# A nanobody against a Roseobacteraceae glycosyltransferase

The target was a glycosyltransferase family 2 protein from Roseobacteraceae, possibly just one domain of it.

Target sequence: MNWGLSATILAPAADILRFAAYHIELGAHRLYIYLDDDNPAAFNPLKDHPKVRVQTCDAAHWKKLGGRRPVKHQARQTMNATHAYHRRAEVDWLIHMDADEFTWMPTSSLCRT

Starting nanobody, numbered sequentially along the chain: QVQLVESGGGLVQAGGSLRLSCAASGRTSGIPTMGWFRQAQGKEREFVATIIVLFSVPYYTNSVKGRFTISRDDATNTVYLQMNSLKPEDTAIYYCAAARPTPYGYYSDPDSYDYWGQGTQVTVSS

In silico complex, binder last:
């Protein structure tokens, strides 16, 4: 049984990389990271790691998911979590985490894939 | 447990260079972050540089950007700090530090690091 996580993140690159490194060390099989801004300092190291699937949530991303970038962060998280869920063939269980709340306290939900 | 041993400190003229080394031994697998802090006489320990090991991504305090370079040799679990264009204000005891994994905390906060070396003196004369 392997597990992965998905997260929509708006944070400095150092924090995103620490988040990713922590979960890889914890045993995550795949990390589906959705960068909620243009953040090449995070994107470039993440794109090369075999356990990470990183995407920048630009205008093209939102168009593919059905329209415009949602104004509310929770809506962006939900759309990205659904997108990640449809990639579930890579993991047996997918955890959806909110890694960019004001308190930097993750919230999560567990989905069997 | 992890043991960290620094070397390479010394006395150097302003504008000169030094290379510090930090050899890690013991249970070193899974260390996410290694870095350098310094403490000048009468001051608190301050962040200098860190490397996020998994991604080989460095971060620096502003006063050393462009002058200092942190790097890591995976084969020997050794971290280096190449210090160029040294200034008298760089005079301090330099400490190597290693963190245990956590999703919380800041790479520039000494309280985020569990393992510390003994320190090596760097003195930059004017």

Every structure and binding outcome here was computed by a prediction model, and none was measured.

## The binder's CDR loops

Let's begin with G30T+V57K, which left predicted affinity about where it was. The starting design had no reliable placement on the target. In this variant, Lys57 in CDR2 lay against the target's Leu17 and Pro45, while Thr30 in CDR1 found no steady partner. The start remained the running best.

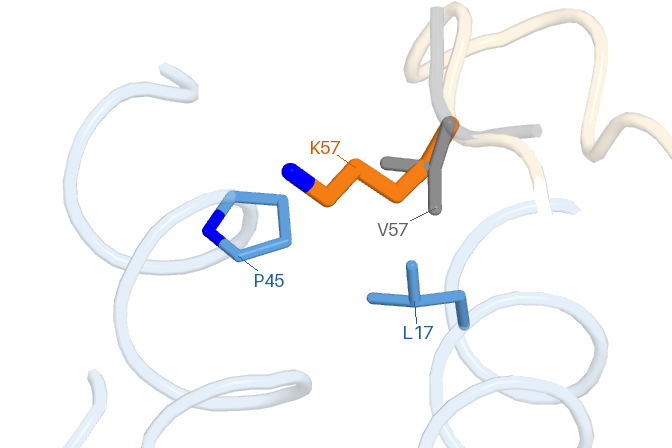
V57K beside target Leu17 and Pro45, with the old side chain gray, the new one orange and target residues blue. These views use one predicted model apiece and draw its polar contacts as dashes; some don't hold up in repeat predictions, and the text doesn't count them.

F55H+Y59L+P103W came out behind in the prediction. It made position 55 in CDR2 more polar, took the aromatic ring and hydroxyl from 59, and put a bulky ring into CDR3. The model could not place this variant either, so there were no contacts to explain the result.

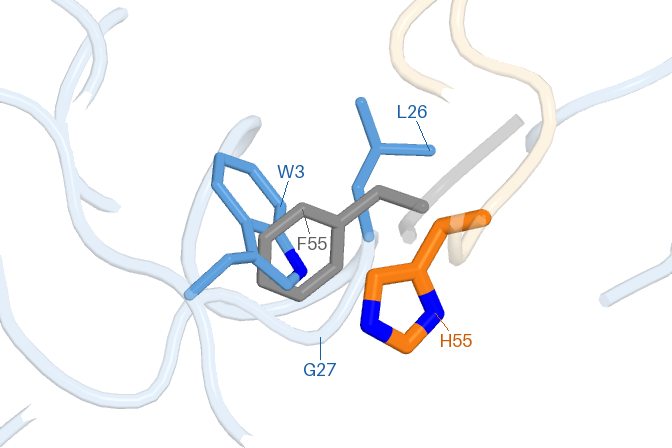
F55H, with the old binder laid onto the new pose, near target Trp3, Leu26 and Gly27.

With F55L+Y104F, predicted affinity was lower than for the start. Position 55 stayed hydrophobic but lost its ring, and position 104 in CDR3 lost only a hydroxyl. With no dependable pose, we could not say which mattered.

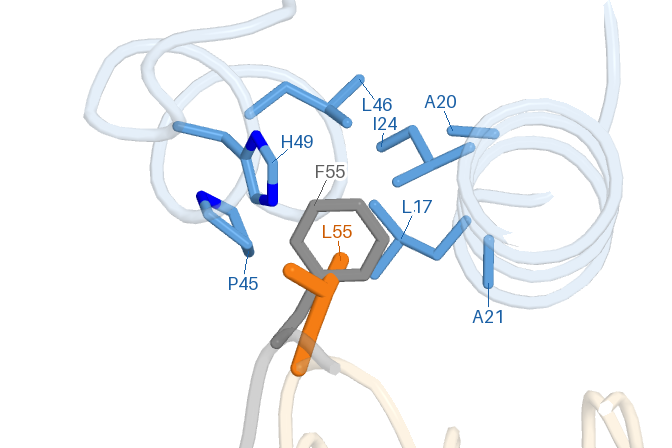
F55L among target residues including Leu17, Ala21, Pro45 and Leu46.

Next, P101R+T102V was predicted to weaken binding. In CDR3, a long, charged side chain replaced a rigid proline, and its neighbour lost a hydroxyl. The binder's position remained uncertain.

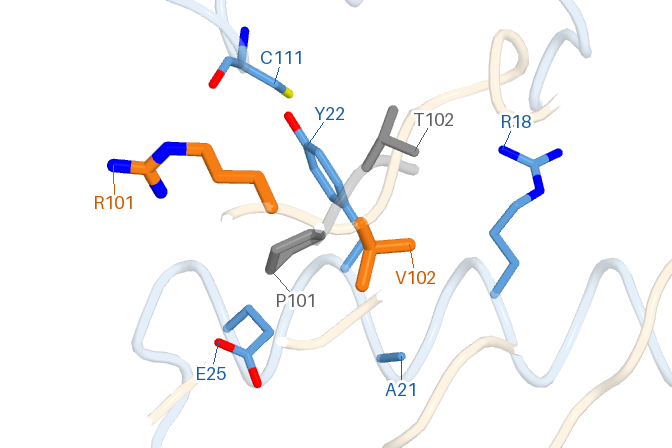
P101R and T102V near target Arg18, Ala21, Tyr22 and Glu25.

V57P+Y104V+Y107V was predicted to impair binding as well. It constrained the CDR2 backbone and stripped two aromatic rings from CDR3, and no trustworthy contacts emerged.

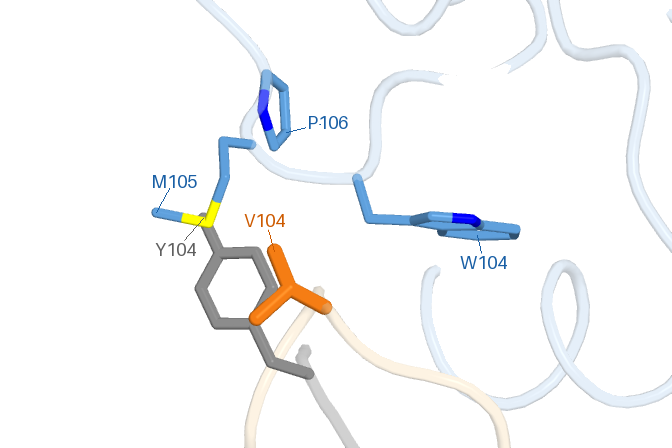
Y104V beside target Trp104, Met105 and Pro106.

For I52F+P101Y, predicted affinity again fell below that of the start. CDR2 and CDR3 each gained an aromatic ring, but the binder still had no settled position.

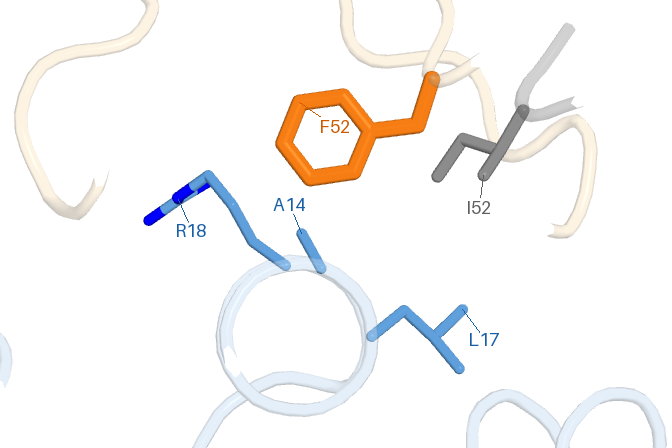
I52F beside target Ala14, Leu17 and Arg18.

The variant F55L+P103Y also came out behind in the prediction. Leucine at 55 was now paired with the replacement of a CDR3 proline by tyrosine, and the pose was too uncertain to separate their effects.

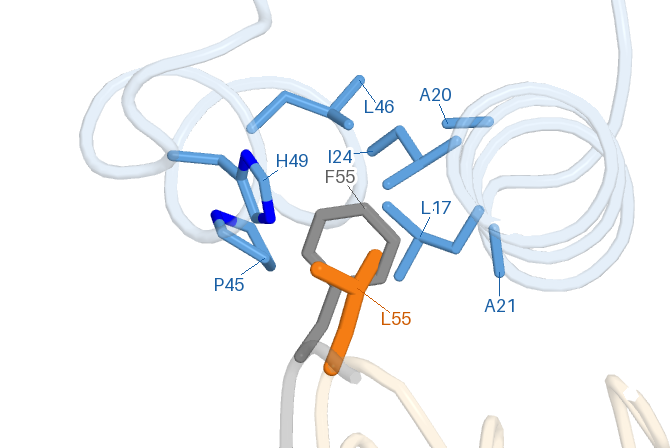
F55L with target residues including Ala20, Ile24, Leu46 and His49.

I52L+P101V made essentially no difference to predicted binding. Both new side chains were nonpolar and close in size to the old ones. Neither design docked convincingly, and the changes were not kept.

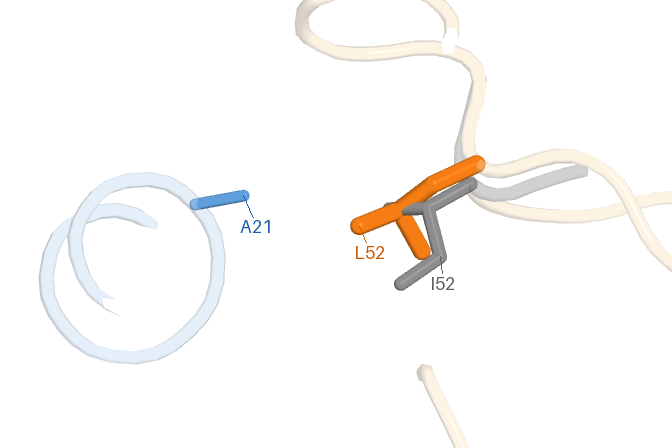
I52L near target Ala21, with the old binder laid onto the new pose.

L54F+Y104E was predicted to diminish binding. It enlarged a hydrophobic residue in CDR2 and swapped a CDR3 ring for a negative charge. Once more there was no clear pose to interpret, and the start stayed the running best.

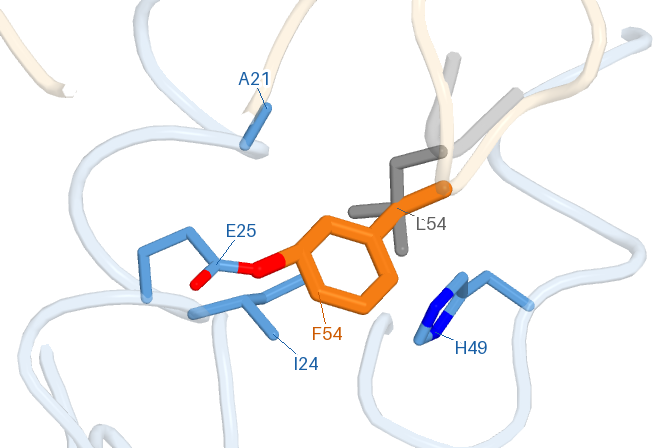
L54F near target Ala21, Ile24, Glu25 and His49.

## The target helix around Arg18

I52F+T102S was predicted to strengthen binding greatly, and it became the running best. Where there had been no reliable interface, the binder's Phe52 now rested on Ala14, Leu17 and Arg18 of a target helix. Its Ser102 only grazed the target's Arg18 and Tyr22.

A flat ring plausibly suits that surface of nonpolar side chains and the arginine's hydrocarbon stem. But remember that I52F had come out behind in the prediction when paired with P101Y. Either Tyr101 masked a benefit, or Ser102 contributed here, or both.

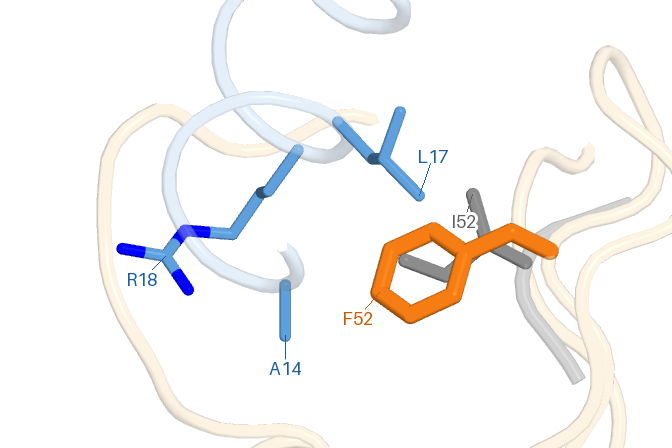
I52F against target Ala14, Leu17 and Arg18.

On this new background, G30Y+F55L+P101W came out far behind in the prediction, and the defined pose was lost. In the running best, the binder's Phe55 nestled among the target's Leu17, Ala20, Ala21, Pro45, Leu46 and His49. Its Pro101 lay against target Tyr22 and Glu25, and its Gly30 just brushed Glu25.

Leucine may have filled that largely hydrophobic site less well than phenylalanine, and the large rings at 30 and 101 may have lacked room. The changes came together, so we could not single one out.

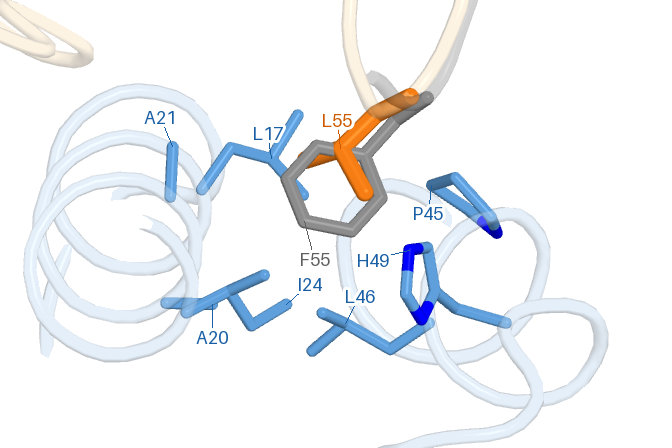
F55L, with the variant laid onto the earlier design's pose, among target residues including Leu17, Ala21, Pro45 and Leu46.

Predicted affinity was also far lower with S102Y+G105D. The binder's Gly105 had hydrogen-bonded through its backbone to target Arg18, with the small Ser102 close by. After the changes, the binder could no longer be placed reliably. An aspartate near an arginine might sound attractive, but glycine allows backbone shapes that other residues resist. Losing that freedom, or crowding the site with tyrosine, may have disrupted the loop.

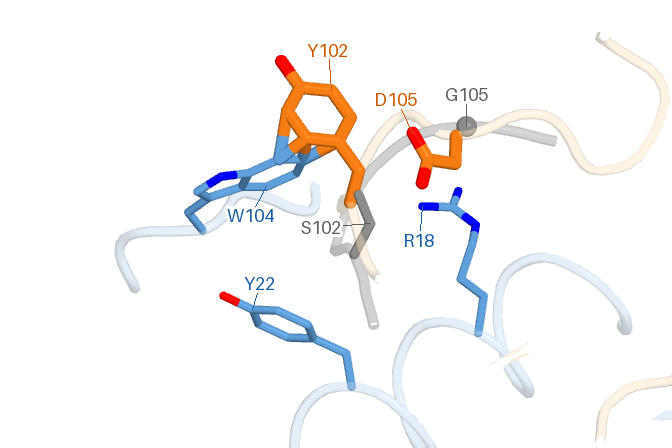
S102Y and G105D near target Arg18, Tyr22 and Trp104.

## Around the rim of the contact patch

V57A+D109E was predicted to improve binding, and both changes joined the running best. The binder's Val57 had touched target Leu17 and Pro45, whereas the smaller Ala57 kept only Pro45. Meanwhile, the binder's Phe55 gained a contact with target Ile24, so trimming 57 may have let CDR2 settle differently. Position 109 in CDR3 had no lasting target contact before or after, though an indirect effect remained possible.

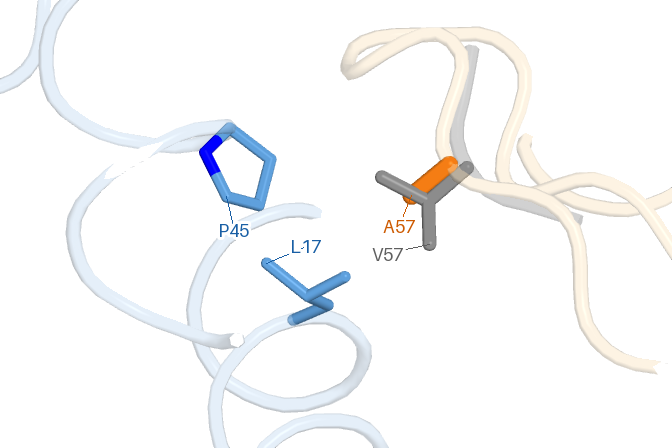
V57A beside target Leu17 and Pro45.

Y104W+Y107L was predicted to impair binding severely. The binder's Tyr104 had only skimmed target Arg18. Its tryptophan replacement made a backbone hydrogen bond to that arginine and spread over the target's Thr103, Trp104, Met105 and Pro106. Binder Leu107 still touched target Ala14, as Tyr107 had.

Over in CDR2, however, the binder's Tyr59 lost its hydrogen bond to the backbone of Ala14. Perhaps the reshaped CDR3 shifted the binder on the helix. A larger contact area was evidently no guarantee of a better prediction.

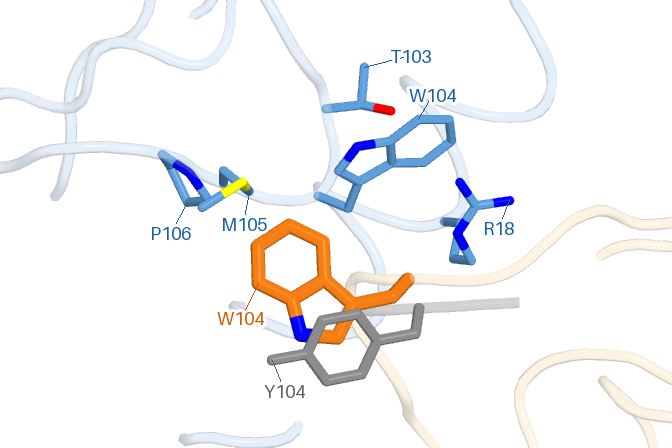
Y104W with target Arg18, Thr103, Trp104, Met105 and Pro106.

With P32D+L54M+Y59D, predicted affinity fell far below that of the running best. The binder's Tyr59 had lain against target Ala14 and Leu17 while hydrogen-bonding to the Ala14 backbone. The short, charged Asp59 hardly reached Ala14. Binder Met54 kept the leucine's contacts with target Ala21 and Ile24 and added Glu25 and His49. In CDR1, Asp32 only brushed target Ala21, as the proline had.

Elsewhere, binder Phe55 lost target Ile24, and the backbone of binder Pro103 lost its hydrogen bond to target Arg18. Removing Tyr59 was a plausible cause of the decline, although it was not tested alone.

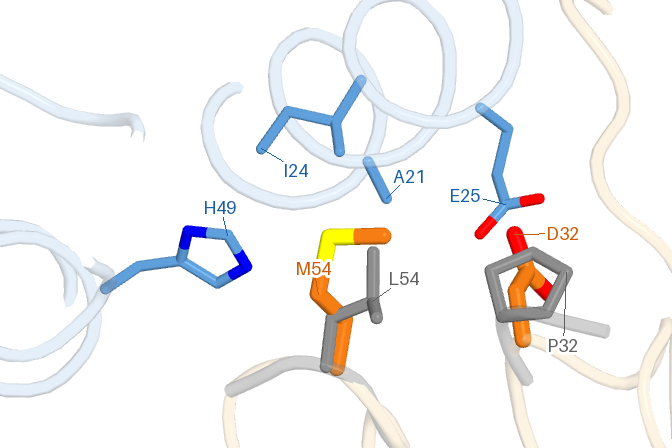
L54M and P32D near target Ala21, Ile24, Glu25 and His49.

P32L+L54D+P101V was predicted to boost binding, and all three changes were kept. Position 32 exchanged its glancing touch on target Ala21 for leucine packing against Arg18, while binder Phe52 gave up its own contact with that arginine. Binder Val101 held the proline's contacts with target Tyr22 and Glu25 and added Ala21. Binder Asp54 only skirted target Ala21, Ile24 and His49, where leucine had pressed on the first two.

Better nonpolar coverage of the helix by 32 and 101 may have outweighed the packing lost at 54. Still, P101V had made no predicted difference alongside I52L, so its value may have depended on its surroundings.

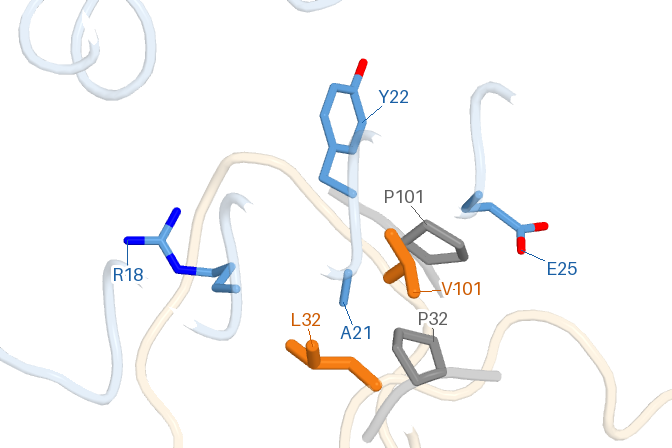
P101V and P32L with target Arg18, Ala21, Tyr22 and Glu25.

## What this target wants

That last variant was the best overall, carrying P32L+I52F+L54D+V57A+P101V+T102S+D109E. It came out far ahead of the start in the prediction, with a confidently modelled interface.

Final sequence: QVQLVESGGGLVQAGGSLRLSCAASGRTSGILTMGWFRQAQGKEREFVATIFVDFSAPYYTNSVKGRFTISRDDATNTVYLQMNSLKPEDTAIYYCAAARVSPYGYYSEPDSYDYWGQGTQVTVSS

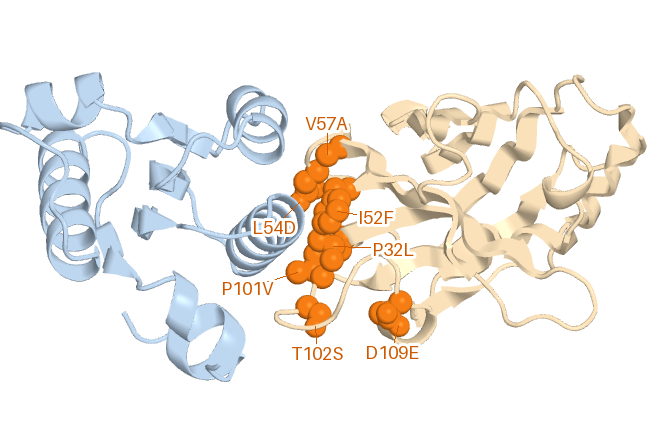
The final complex, with the target pale blue, the binder pale orange and side chains that differ from the start as orange spheres.

So what should we take away? The predictions favor mostly nonpolar coverage of the target helix from Ala14 to Glu25 and the neighbouring patch at Pro45, Leu46 and His49. In the binder's CDR2, they favor aromatic rings: Phe52 over target Ala14 and Leu17, Phe55 between the helix and that patch, and Tyr59 hydrogen-bonding to the Ala14 backbone. A small alanine at 57 suffices against target Pro45, and position 54 tolerates aspartate.

In the other loops, the predictions favor Leu32 against target Arg18, a compact valine at 101 against Ala21, Tyr22 and Glu25, and a small serine at 102. They also favor keeping the binder's Pro103, whose backbone hydrogen-bonds to target Arg18, along with Tyr104, Gly105 and Tyr107, the last resting on target Ala14.

They argue against bulky side chains at binder positions 101 to 103 and against replacing Phe55, Tyr59 or Tyr104, since every variant that did so came out behind in the prediction. Each variant combined changes, so these remain inferences about the individual positions.